The target was phosphoglycerate mutase from Chlorogloeopsis.

Target sequence: MYNHLGSIHNSSNTLYILRHGHSEANEQRLIVSDIKNGITNYGLSAKGIQEIKDSIYRLITATHTESEYIIYSSPFLRTVQTSLLVAEIILAQEIYYDSRLRERFFGEWELTENINYQKVWLEDYQNPCHKKWCVESTYEVLERVTSAVREIDSLYKGKQIIFVTHGDVAQILISGYLNQNPQSHRQLSSIETGELKVLHQPIGKIKSDC

Starting minibinder sequence: MKIIDFNIKPETLIIKLVAVAAQQGATFKVSFDSDGFWRIEVKGDDELAEKMKKIFEKHGLPFRIR

In silico complex, binder last:
């Protein structure tokens, strides 16, 4: 089983996905997906810092809640810096780092131009289990990220949990939530740098009619 | 553990500690308090704790291991 989100729709937690802000990797148009490169290098740009501020101020303005925020983040430099900024703004006192939220490994395309993502995504569509060029398959990413989210969700009740991660991982996670195959994850709406999306929100007993 | 130095860029130290933990697949927690101190709690074996202890020692920072 690759998708571990089977029971997530019953969660009492609100689950958010936050893609890191614009980074030096984005600025240089490089694929940075290896732990060796991404943990210590390629941090947020000034644009990325502002993107996160804007997104998080919108979040706290819109929610007007006293519920506790919990932050779980990928350990990549750009996501660590994003998570620290988020914690400062929402006055969170705790951040957790979990490597299962890390960027998808793009194998032989590491440190090449980001146009090469398209070559991997084309192969994903044809065969989602592929590991051509030593990439992590979409199913491998689906398994680790949905396992992390399910495990983390089980630790809390009625909380707001922010998962700070990466664009490709976020779309694969959303495909898991929708119970769709990850092979066509790029057909979902794009997730921009610094964008926060609601993955799951609890449903009240009497709610439906807008 | 507790780090007592809000006026130095603590983010650099957090980044180094995250990198060490991530190389071993460990989860760890970073905490802040309102007076500028912050705490790192690690779920890992003694080897990981020792690596992190060495990082604090290299920076000359006071720390405690729980």
């Amino acid at each position: 089983m690759y998708n571990h989100l089977g029971s997530i729709h019953n969660s009492s937690n609100t689950l958010y996905i936050l893609r890191h802000g614009h980074s030096e990797a984005n600025e240089q148009r490089l694929i940075v997906s290896d732990i060796k490169n991404g943990i210590t290098n390629y941090g947020l740009s000034a644009k990325g810092i502002q993107e996160i501020k804007d997104s998080i101020y919108r979040l706290i303005t819109a929610t007007h809640t006293e519920s506790e925020y919990i932050i779980y983040s990928s350990p990549f430099l750009r996501t660590v810096q994003t998570s620290l900024l988020v914690a400062e703004i929402i006055l969170a006192q705790e951040i957790y780092y979990d490597s299962r939220l890390r960027e998808r490994f793009f194998g032989e395309w590491e440190l090449t131009e980001n146009i090469n993502y398209q070559k991997v995504w084309l192969e994903d569509y044809q065969n989602p289990c592929h590991k051509k060029w030593c990439v992590e398959s979409t199913y491998e990413v689906l398994e680790r990220v949905t396992s992390a989210v399910r495990e983390i969700d089980s630790l809390y009740k009625g909380k707001q949990i922010i998962f700070v991660t990466h664009g490709d991982v976020a779309q694969i996670l959303i495909s898991g939530y929708l119970n769709q195959n990850p092979q066509s994850h790029r057909q979902l709406s794009s997730i921009e740098t610094g964008e926060l999306k609601v993955l799951h929100q609890p449903i009240g007993k009497i709610k439906s009619d807008c | 553990m507790k780090i007592i130095d809000f006026n130095i860029k603590p983010e650099t130290l957090i980044i180094k500690l995250v990198a060490v933990a991530a190389q071993q697949g460990a989860t760890f927690k970073v905490s802040f308090d309102s007076d500028g101190f912050w705490r790192i709690e690690v779920k890992g074996d003694d080897e990981l704790a020792e690596k992190m202890k060495k990082i604090f020692e290299k920076h000359g920072l006071p720390f405690r291991i729980r």

All structures and outcomes described here were computed, by predicting each complex and evaluating its interface, rather than measured.

The first trial made the edits Glu11Tyr + Val18Glu in the binder's first helix. Glu11 grazed target Leu84, while Val18 sat against target Pro75, Val80 and Tyr97. Predicted affinity decreased, and the starting design remained the parent. The variant could not be placed reliably on the target, plausibly because a carboxylate is costly to bury in the nonpolar patch that valine had covered.

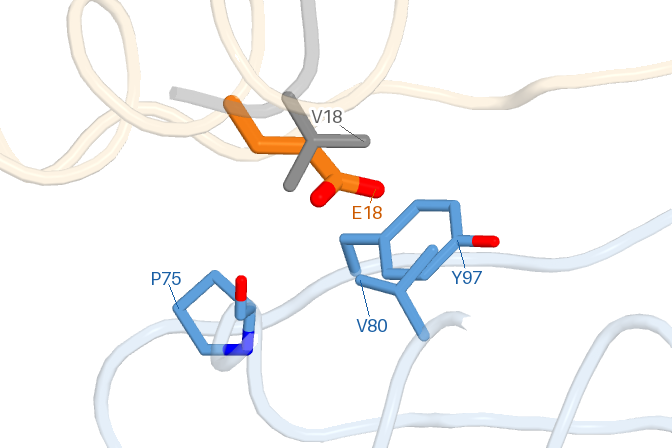
Binder edit Val18Glu, with the old side chain in gray, the new one in orange, and target Pro75, Val80 and Tyr97 in blue. In every panel, a dashed line is a polar contact in that particular model; a bond that most other predictions lack is treated as absent in the text.

The second trial combined Val18Glu + Lys29Asn. Binder Val18 covered the same patch, and Lys29, on the second strand, lay against target Glu94 and Tyr96, forming a salt bridge with the former. The pair decreased predicted affinity and was dropped. Again no dependable binding geometry emerged, which cast suspicion on the shared glutamate, although removing the lysine may also have mattered.

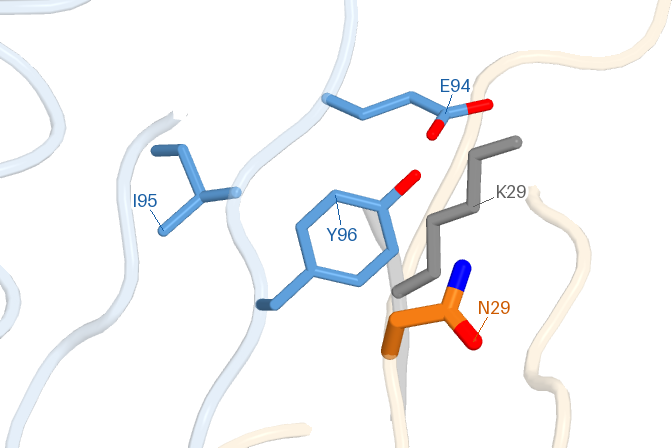
Binder edit Lys29Asn beside target Glu94, Ile95 and Tyr96.

The third trial introduced Phe6Ala + Phe28Ile. Phe6, on the binder's first strand, had no consistent target contact. Phe28, on the second, rested on target Tyr97 and shared a backbone hydrogen bond with it. Predicted affinity increased, and this variant became the parent. Binder Ile28 kept both interactions, and binder Gln23 gained contact with target Ile39. A β-branched residue may have suited the pairing strand, but neither edit was tested alone.

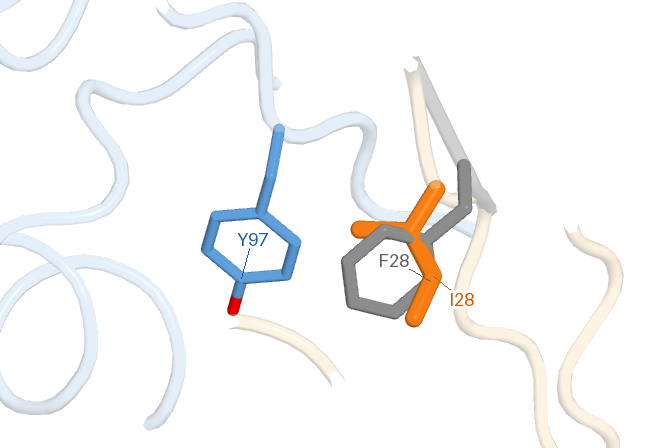
Binder edit Phe28Ile beside target Tyr97.

In the fourth trial, Gln23Met + Phe56Ala replaced the binder's first-helix glutamine, which touched target Ile39, and a second-helix phenylalanine with no regular target contact. Predicted affinity was essentially unchanged, so the parent stayed. Binder Met23 reached target Lys36 as well as Ile39, but the wider contact brought no evident net benefit.

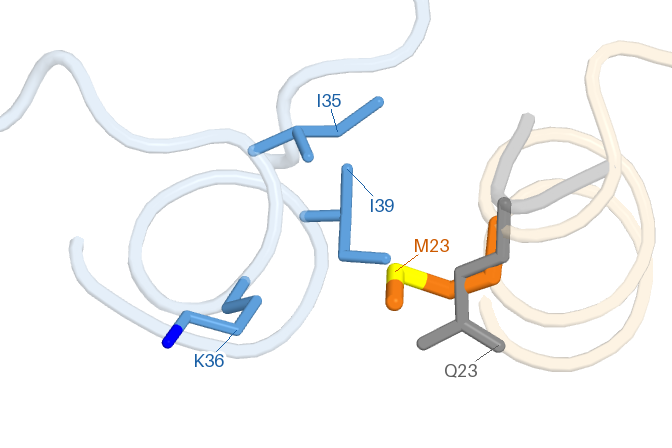
Binder edit Gln23Met with target Ile35, Lys36 and Ile39.

The fifth trial tested Ala22Phe + Ile28Val. Ala22, in the binder's first helix, lay against target Pro75, and binder Ile28 held target Tyr97 through packing and a backbone hydrogen bond. The result was a decrease in predicted affinity, and neither edit was kept. Binder Phe22 touched target Pro75, Tyr97 and Ser99, and binder Ile15 gained target Leu84, but Val28 now met Tyr97 without the hydrogen bond. Binder Phe32 also lost its backbone bond to target Gln93, while binder Val18 and Gln23 parted from target Pro75 and Ile39, respectively. The bulky new ring may have levered the binder out of position.

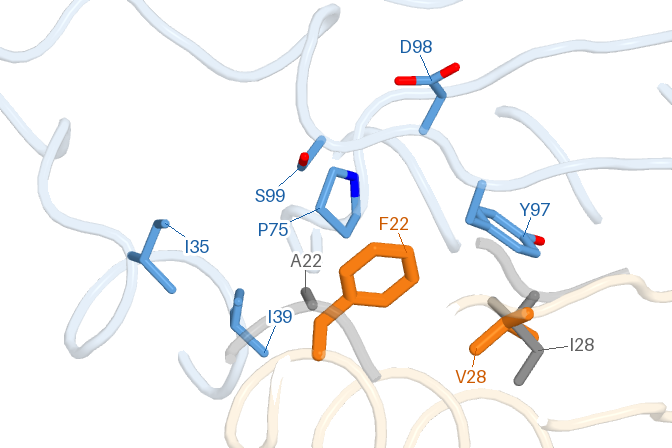
Binder edits Ala22Phe + Ile28Val with target Ile35, Ile39, Pro75, Tyr97, Asp98 and Ser99.

The sixth trial placed Val30Glu + Phe32Leu in the binder's second strand. Val30 paired with the backbone of target Ile95 and leaned on target Tyr97, and Phe32 paired with the backbone of target Gln93. Predicted affinity decreased sharply, leaving the parent in place. The modelled arrangement was too uncertain to yield contacts, but a charge introduced beside hydrophobic target side chains was a likely cause.

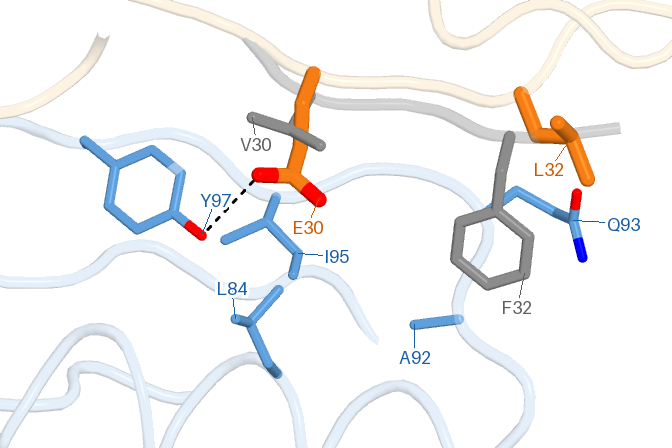
Binder edits Val30Glu + Phe32Leu with target Leu84, Ala92, Gln93, Ile95 and Tyr97.

Ile15Val + Val30Tyr made up the seventh trial. Ile15, in the binder's first helix, contacted target Leu77, while binder Val30 bonded to the backbone of target Ile95 and touched target Tyr97. Predicted affinity decreased, and the variant was set aside. Val15 still reached Leu77, and Tyr30 kept the backbone bond but lost the Tyr97 contact. Tyrosine may have been too large for the site, and the shorter valine may have packed less fully.

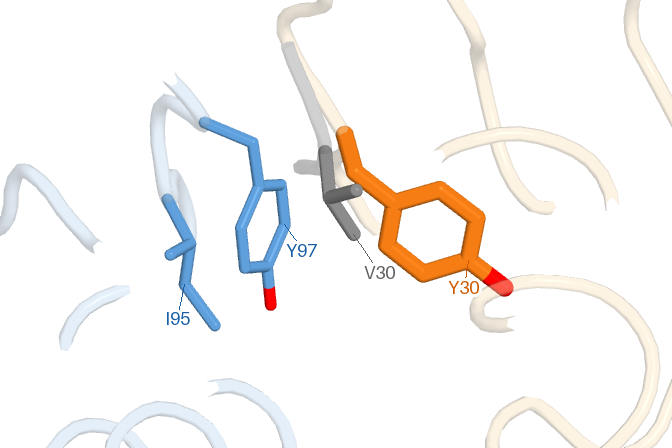
Binder edit Val30Tyr beside target Ile95 and Tyr97.

The eighth trial made Thr27Ile + Phe32Pro. Thr27, in the binder loop before the second strand, only brushed target Tyr97, and binder Phe32 had its backbone bond to target Gln93. This pair increased predicted affinity and was carried forward. Ile27 settled against target Tyr96 and Asp98. Pro32, which has no amide hydrogen to donate, lost the bond and only skimmed target Ala92 and Gln93. The added nonpolar packing may have outweighed that loss, or proline may have helped by stiffening the backbone.

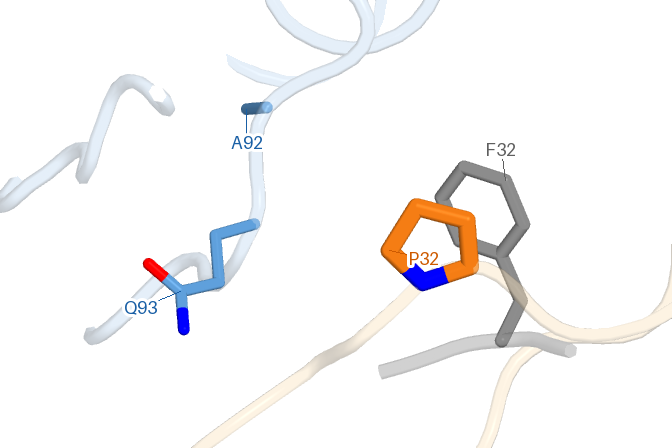
Binder edit Phe32Pro beside target Ala92 and Gln93.

In the ninth trial, the edits were Ala19Gly + Trp38Phe. Ala19, in the binder's first helix, touched target Ile39, and Trp38, on its third strand, lay against target Leu84 and Ile95. There was no clear change in predicted affinity, and the parent was retained. Gly19 kept only marginal contact with Ile39, as did Phe38 with Leu84, suggesting that these sites could tolerate some loss of packing.

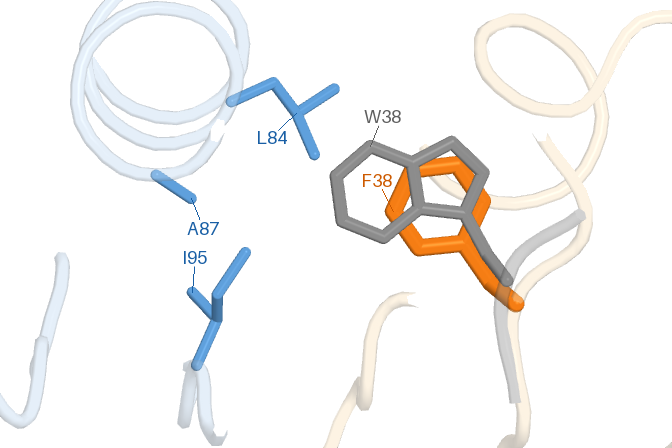
Binder edit Trp38Phe with target Leu84, Ala87 and Ile95.

The tenth trial joined Ala22Phe + Lys29Glu. Binder Ala22 abutted target Pro75, and binder Lys29 contacted target Tyr96 and formed the salt bridge with target Glu94. A large decrease in predicted affinity followed, and the pair was discarded. No trustworthy placement was obtained. Crowding at position 22 and repulsion between the new glutamate and target Glu94 could both have contributed.

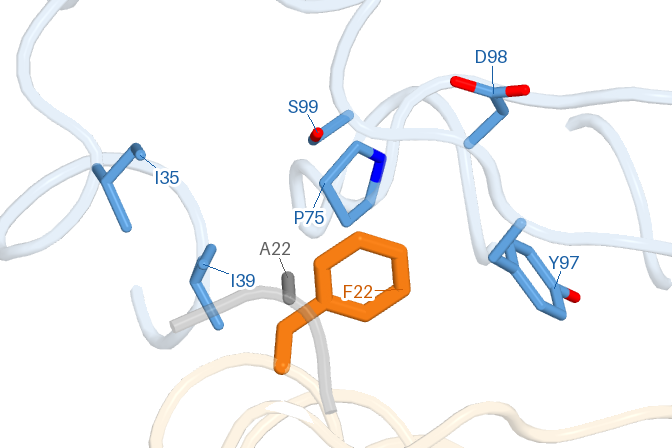
Binder edit Ala22Phe with target Ile35, Ile39, Pro75, Tyr97, Asp98 and Ser99.

The eleventh trial tested Gly25Arg + Lys29Leu. Gly25, in a binder loop, lightly touched target Ser99, and binder Lys29 lay across target Glu94 and Tyr96. Predicted affinity decreased, so the parent stood. Arg25 brought its positive charge near target Arg102, while Leu29 preserved the packing without the salt bridge. Repulsion between the arginines was a plausible cause, though it could not be separated from the effect of leucine.

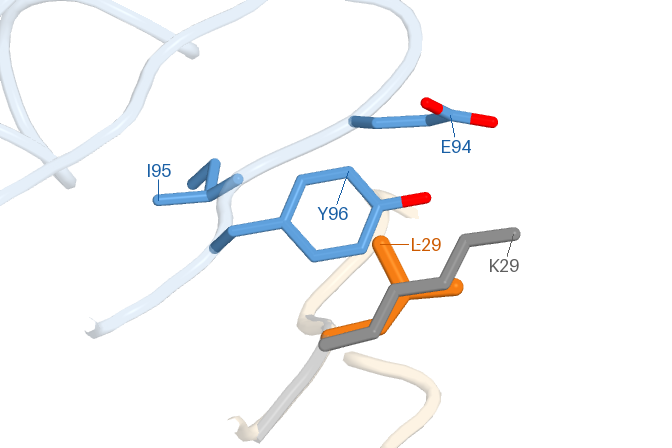
Binder edit Lys29Leu beside target Glu94, Ile95 and Tyr96.

In the twelfth trial, Ile28Met + Val30Lys changed binder residues that both rested on target Tyr97 and paired with the backbones of target Tyr97 and Ile95, respectively. Predicted affinity decreased greatly, and the edits were dropped. The backbone bonds survived, but neither new side chain packed against Tyr97. Strand pairing alone therefore seemed insufficient without compact hydrophobic side chains beside the tyrosine.

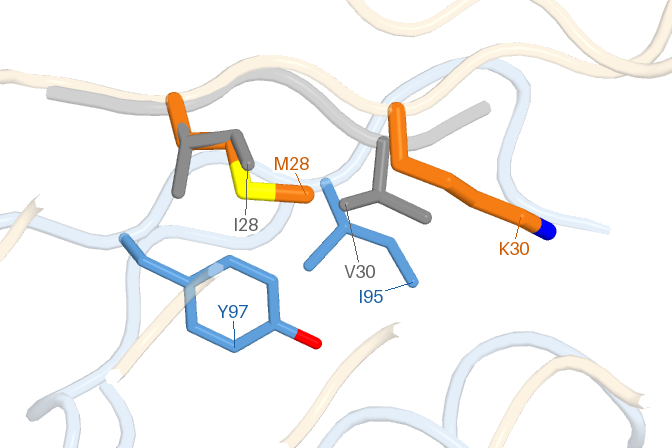
Binder edits Ile28Met + Val30Lys beside target Ile95 and Tyr97.

The thirteenth trial introduced Glu11Met + Ile28Val. In this parent, binder Glu11 rested against target Leu84, and binder Ile28 against target Tyr97. Predicted affinity stayed about level, and the parent was kept. Both replacements preserved those contacts, and Val28 also retained the backbone bond to Tyr97. This apparent tolerance of valine pointed to Ala22Phe as the likelier source of the decrease in the fifth trial.

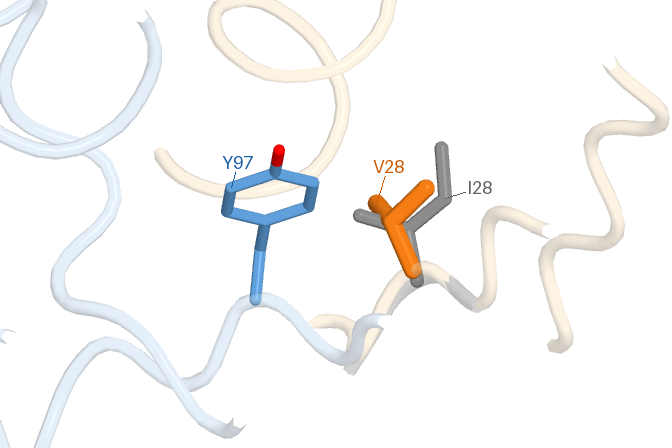
Binder edit Ile28Val beside target Tyr97.

The fourteenth trial paired Lys9Pro + Trp38Phe. Lys9, in a binder loop, made no lasting target contact, whereas binder Trp38 met target Leu84 and Ile95. The edits decreased predicted affinity and were not retained. Neither new residue held a stable contact with the target. Because Trp38Phe had been tolerated alongside Ala19Gly, proline may have distorted the loop or compounded the loss of tryptophan packing.

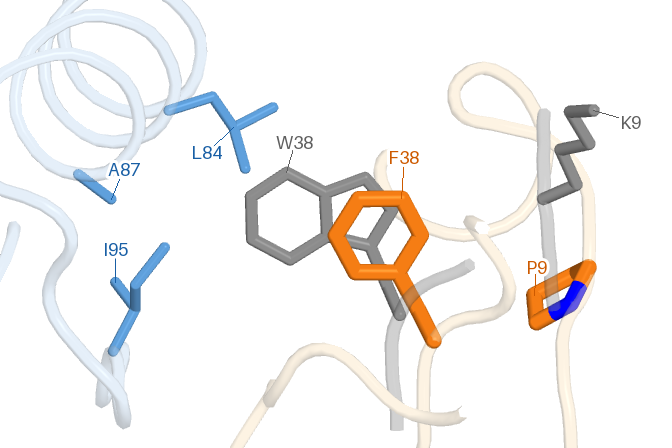
Binder edits Lys9Pro + Trp38Phe with target Leu84, Ala87 and Ile95.

Gly25Phe + Ser31Asp formed the fifteenth trial. Binder Gly25 grazed target Ser99, and Ser31, on the binder's second strand, grazed target Gln93. Predicted affinity decreased, leaving the parent unchanged. Phe25 packed against Ser99, Asp31 stayed in faint contact with Gln93, and binder Pro32 gained target Ile95. These contacts did not explain the result. Since both replacements of Gly25 accompanied decreases, the loop may have needed a backbone conformation that glycine adopts most easily.

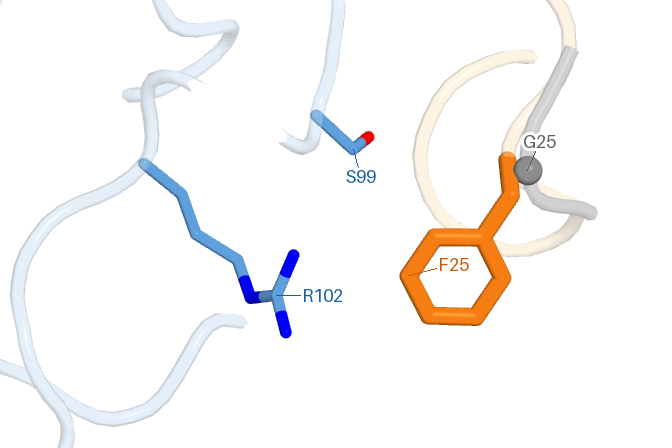
Binder edit Gly25Phe beside target Ser99 and Arg102.

The sixteenth trial made Ile15Val + Pro32Ile. Binder Ile15 lay against target Leu77, and binder Pro32 skimmed target Ala92 and Gln93. Predicted affinity decreased steeply, and the variant was discarded. Val15 still touched Leu77 and Ile32 still brushed Gln93, so the contacts hardly accounted for so large an effect. Looser helix packing and the loss of proline's rigidity were both possible.

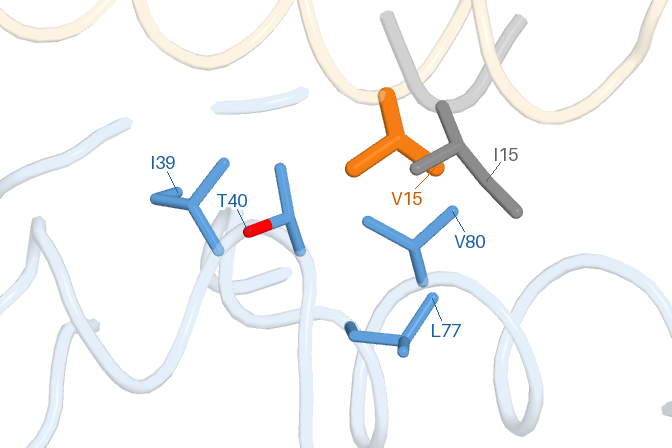
Binder edit Ile15Val with target Ile39, Thr40, Leu77 and Val80.

The seventeenth trial tested Asp5Thr + Lys29Met. Asp5, on the binder's first strand, had no persistent target contact, while binder Lys29 packed against target Glu94 and Tyr96 and formed its salt bridge. Predicted affinity increased greatly, and this variant became the parent. Met29 kept the packing without the charge. Binder Val30 gained packing against target Ile95, and binder Ser31 formed a hydrogen bond to the backbone of target Gln93. Flexible, unbranched methionine may have let the strand seat more closely than leucine had, and threonine may have stabilized the binder's sheet, but their contributions were not separated.

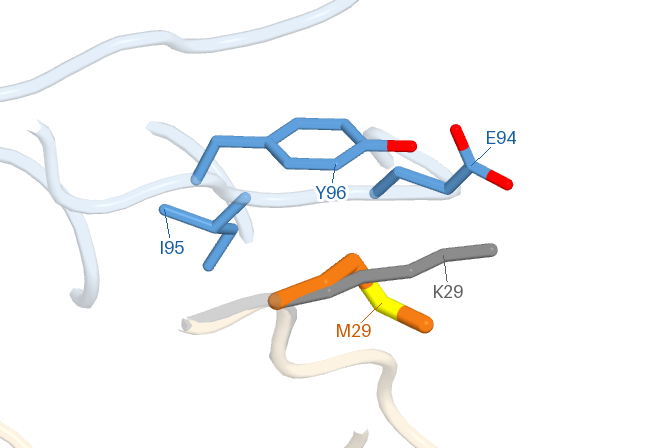
Binder edit Lys29Met beside target Glu94, Ile95 and Tyr96.

The eighteenth trial placed Ile14Met + Ile15Val in the binder's first helix, where Ile14 just reached target Leu84 and Ile15 lay against target Leu77. There was a large decrease in predicted affinity, and the parent was retained. Met14 contacted target Val80 and Leu84, and Val15 kept Leu77, but binder Val30 lost its packing against target Ile95. Repacking the helix may have disturbed the strand.

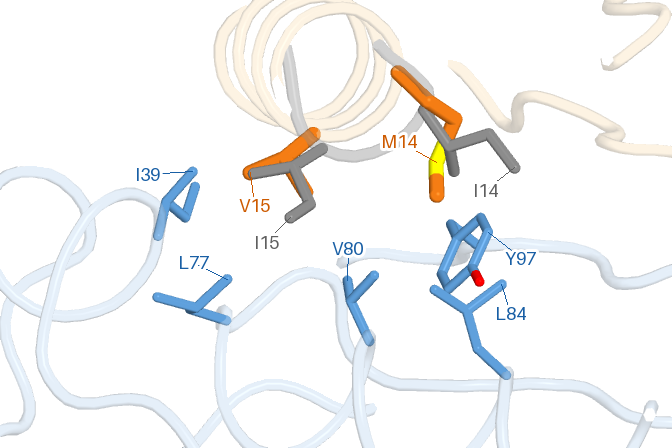
Binder edits Ile14Met + Ile15Val with target Ile39, Leu77, Val80, Leu84 and Tyr97.

The best design overall came from the seventeenth trial. It carried Asp5Thr + Phe6Ala + Thr27Ile + Phe28Ile + Lys29Met + Phe32Pro and had a confidently modelled interface, with a large increase in predicted affinity over the start.

Final minibinder sequence: MKIITANIKPETLIIKLVAVAAQQGAIIMVSPDSDGFWRIEVKGDDELAEKMKKIFEKHGLPFRIR

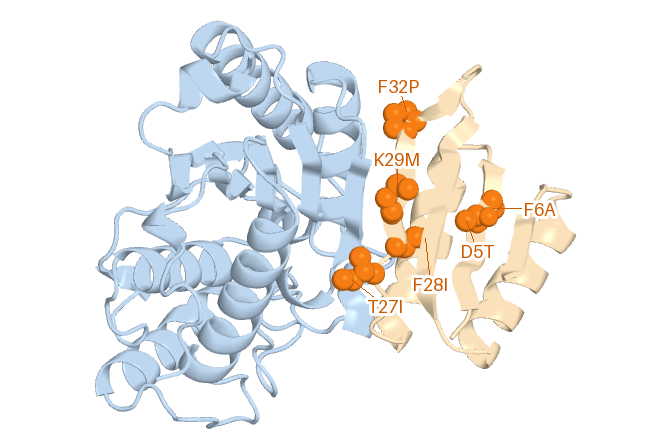
The whole final complex, with the target in pale blue, the binder in pale orange and the side chains that differ from the start as orange spheres.

Taken together, the predictions favored a binder strand that paired through positions 28 and 30 with the backbones of target Tyr97 and Ile95, supported by the hydrogen bond from binder Ser31 to target Gln93. Compact, β-branched side chains suited this strand: isoleucine or valine at 28 and valine at 30. Beside them, the favored design had isoleucine at 27 against target Tyr96 and Asp98, methionine at 29 against target Glu94 and Tyr96, and proline at 32. Neither the original salt bridge at 29 nor the backbone bond at 32 appeared essential.

On the binder's first helix, the predictions favored Ile15 against target Leu77, Val18 against target Pro75 and Tyr97, and a small Ala22 against target Pro75. The contacts of binder Glu11 and Trp38 with target Leu84, and of binder Ala19 with target Ile39, seemed more forgiving.

Because edits always came in pairs, individual preferences remained inferences. Within that limit, the predictions argued against charge at binder positions 18 or 30, aromatic bulk at 22 or 30, an acidic residue at 29, proline at 9, replacing Gly25, and shortening Ile15 to valine, which accompanied a decrease in predicted affinity every time it was tried.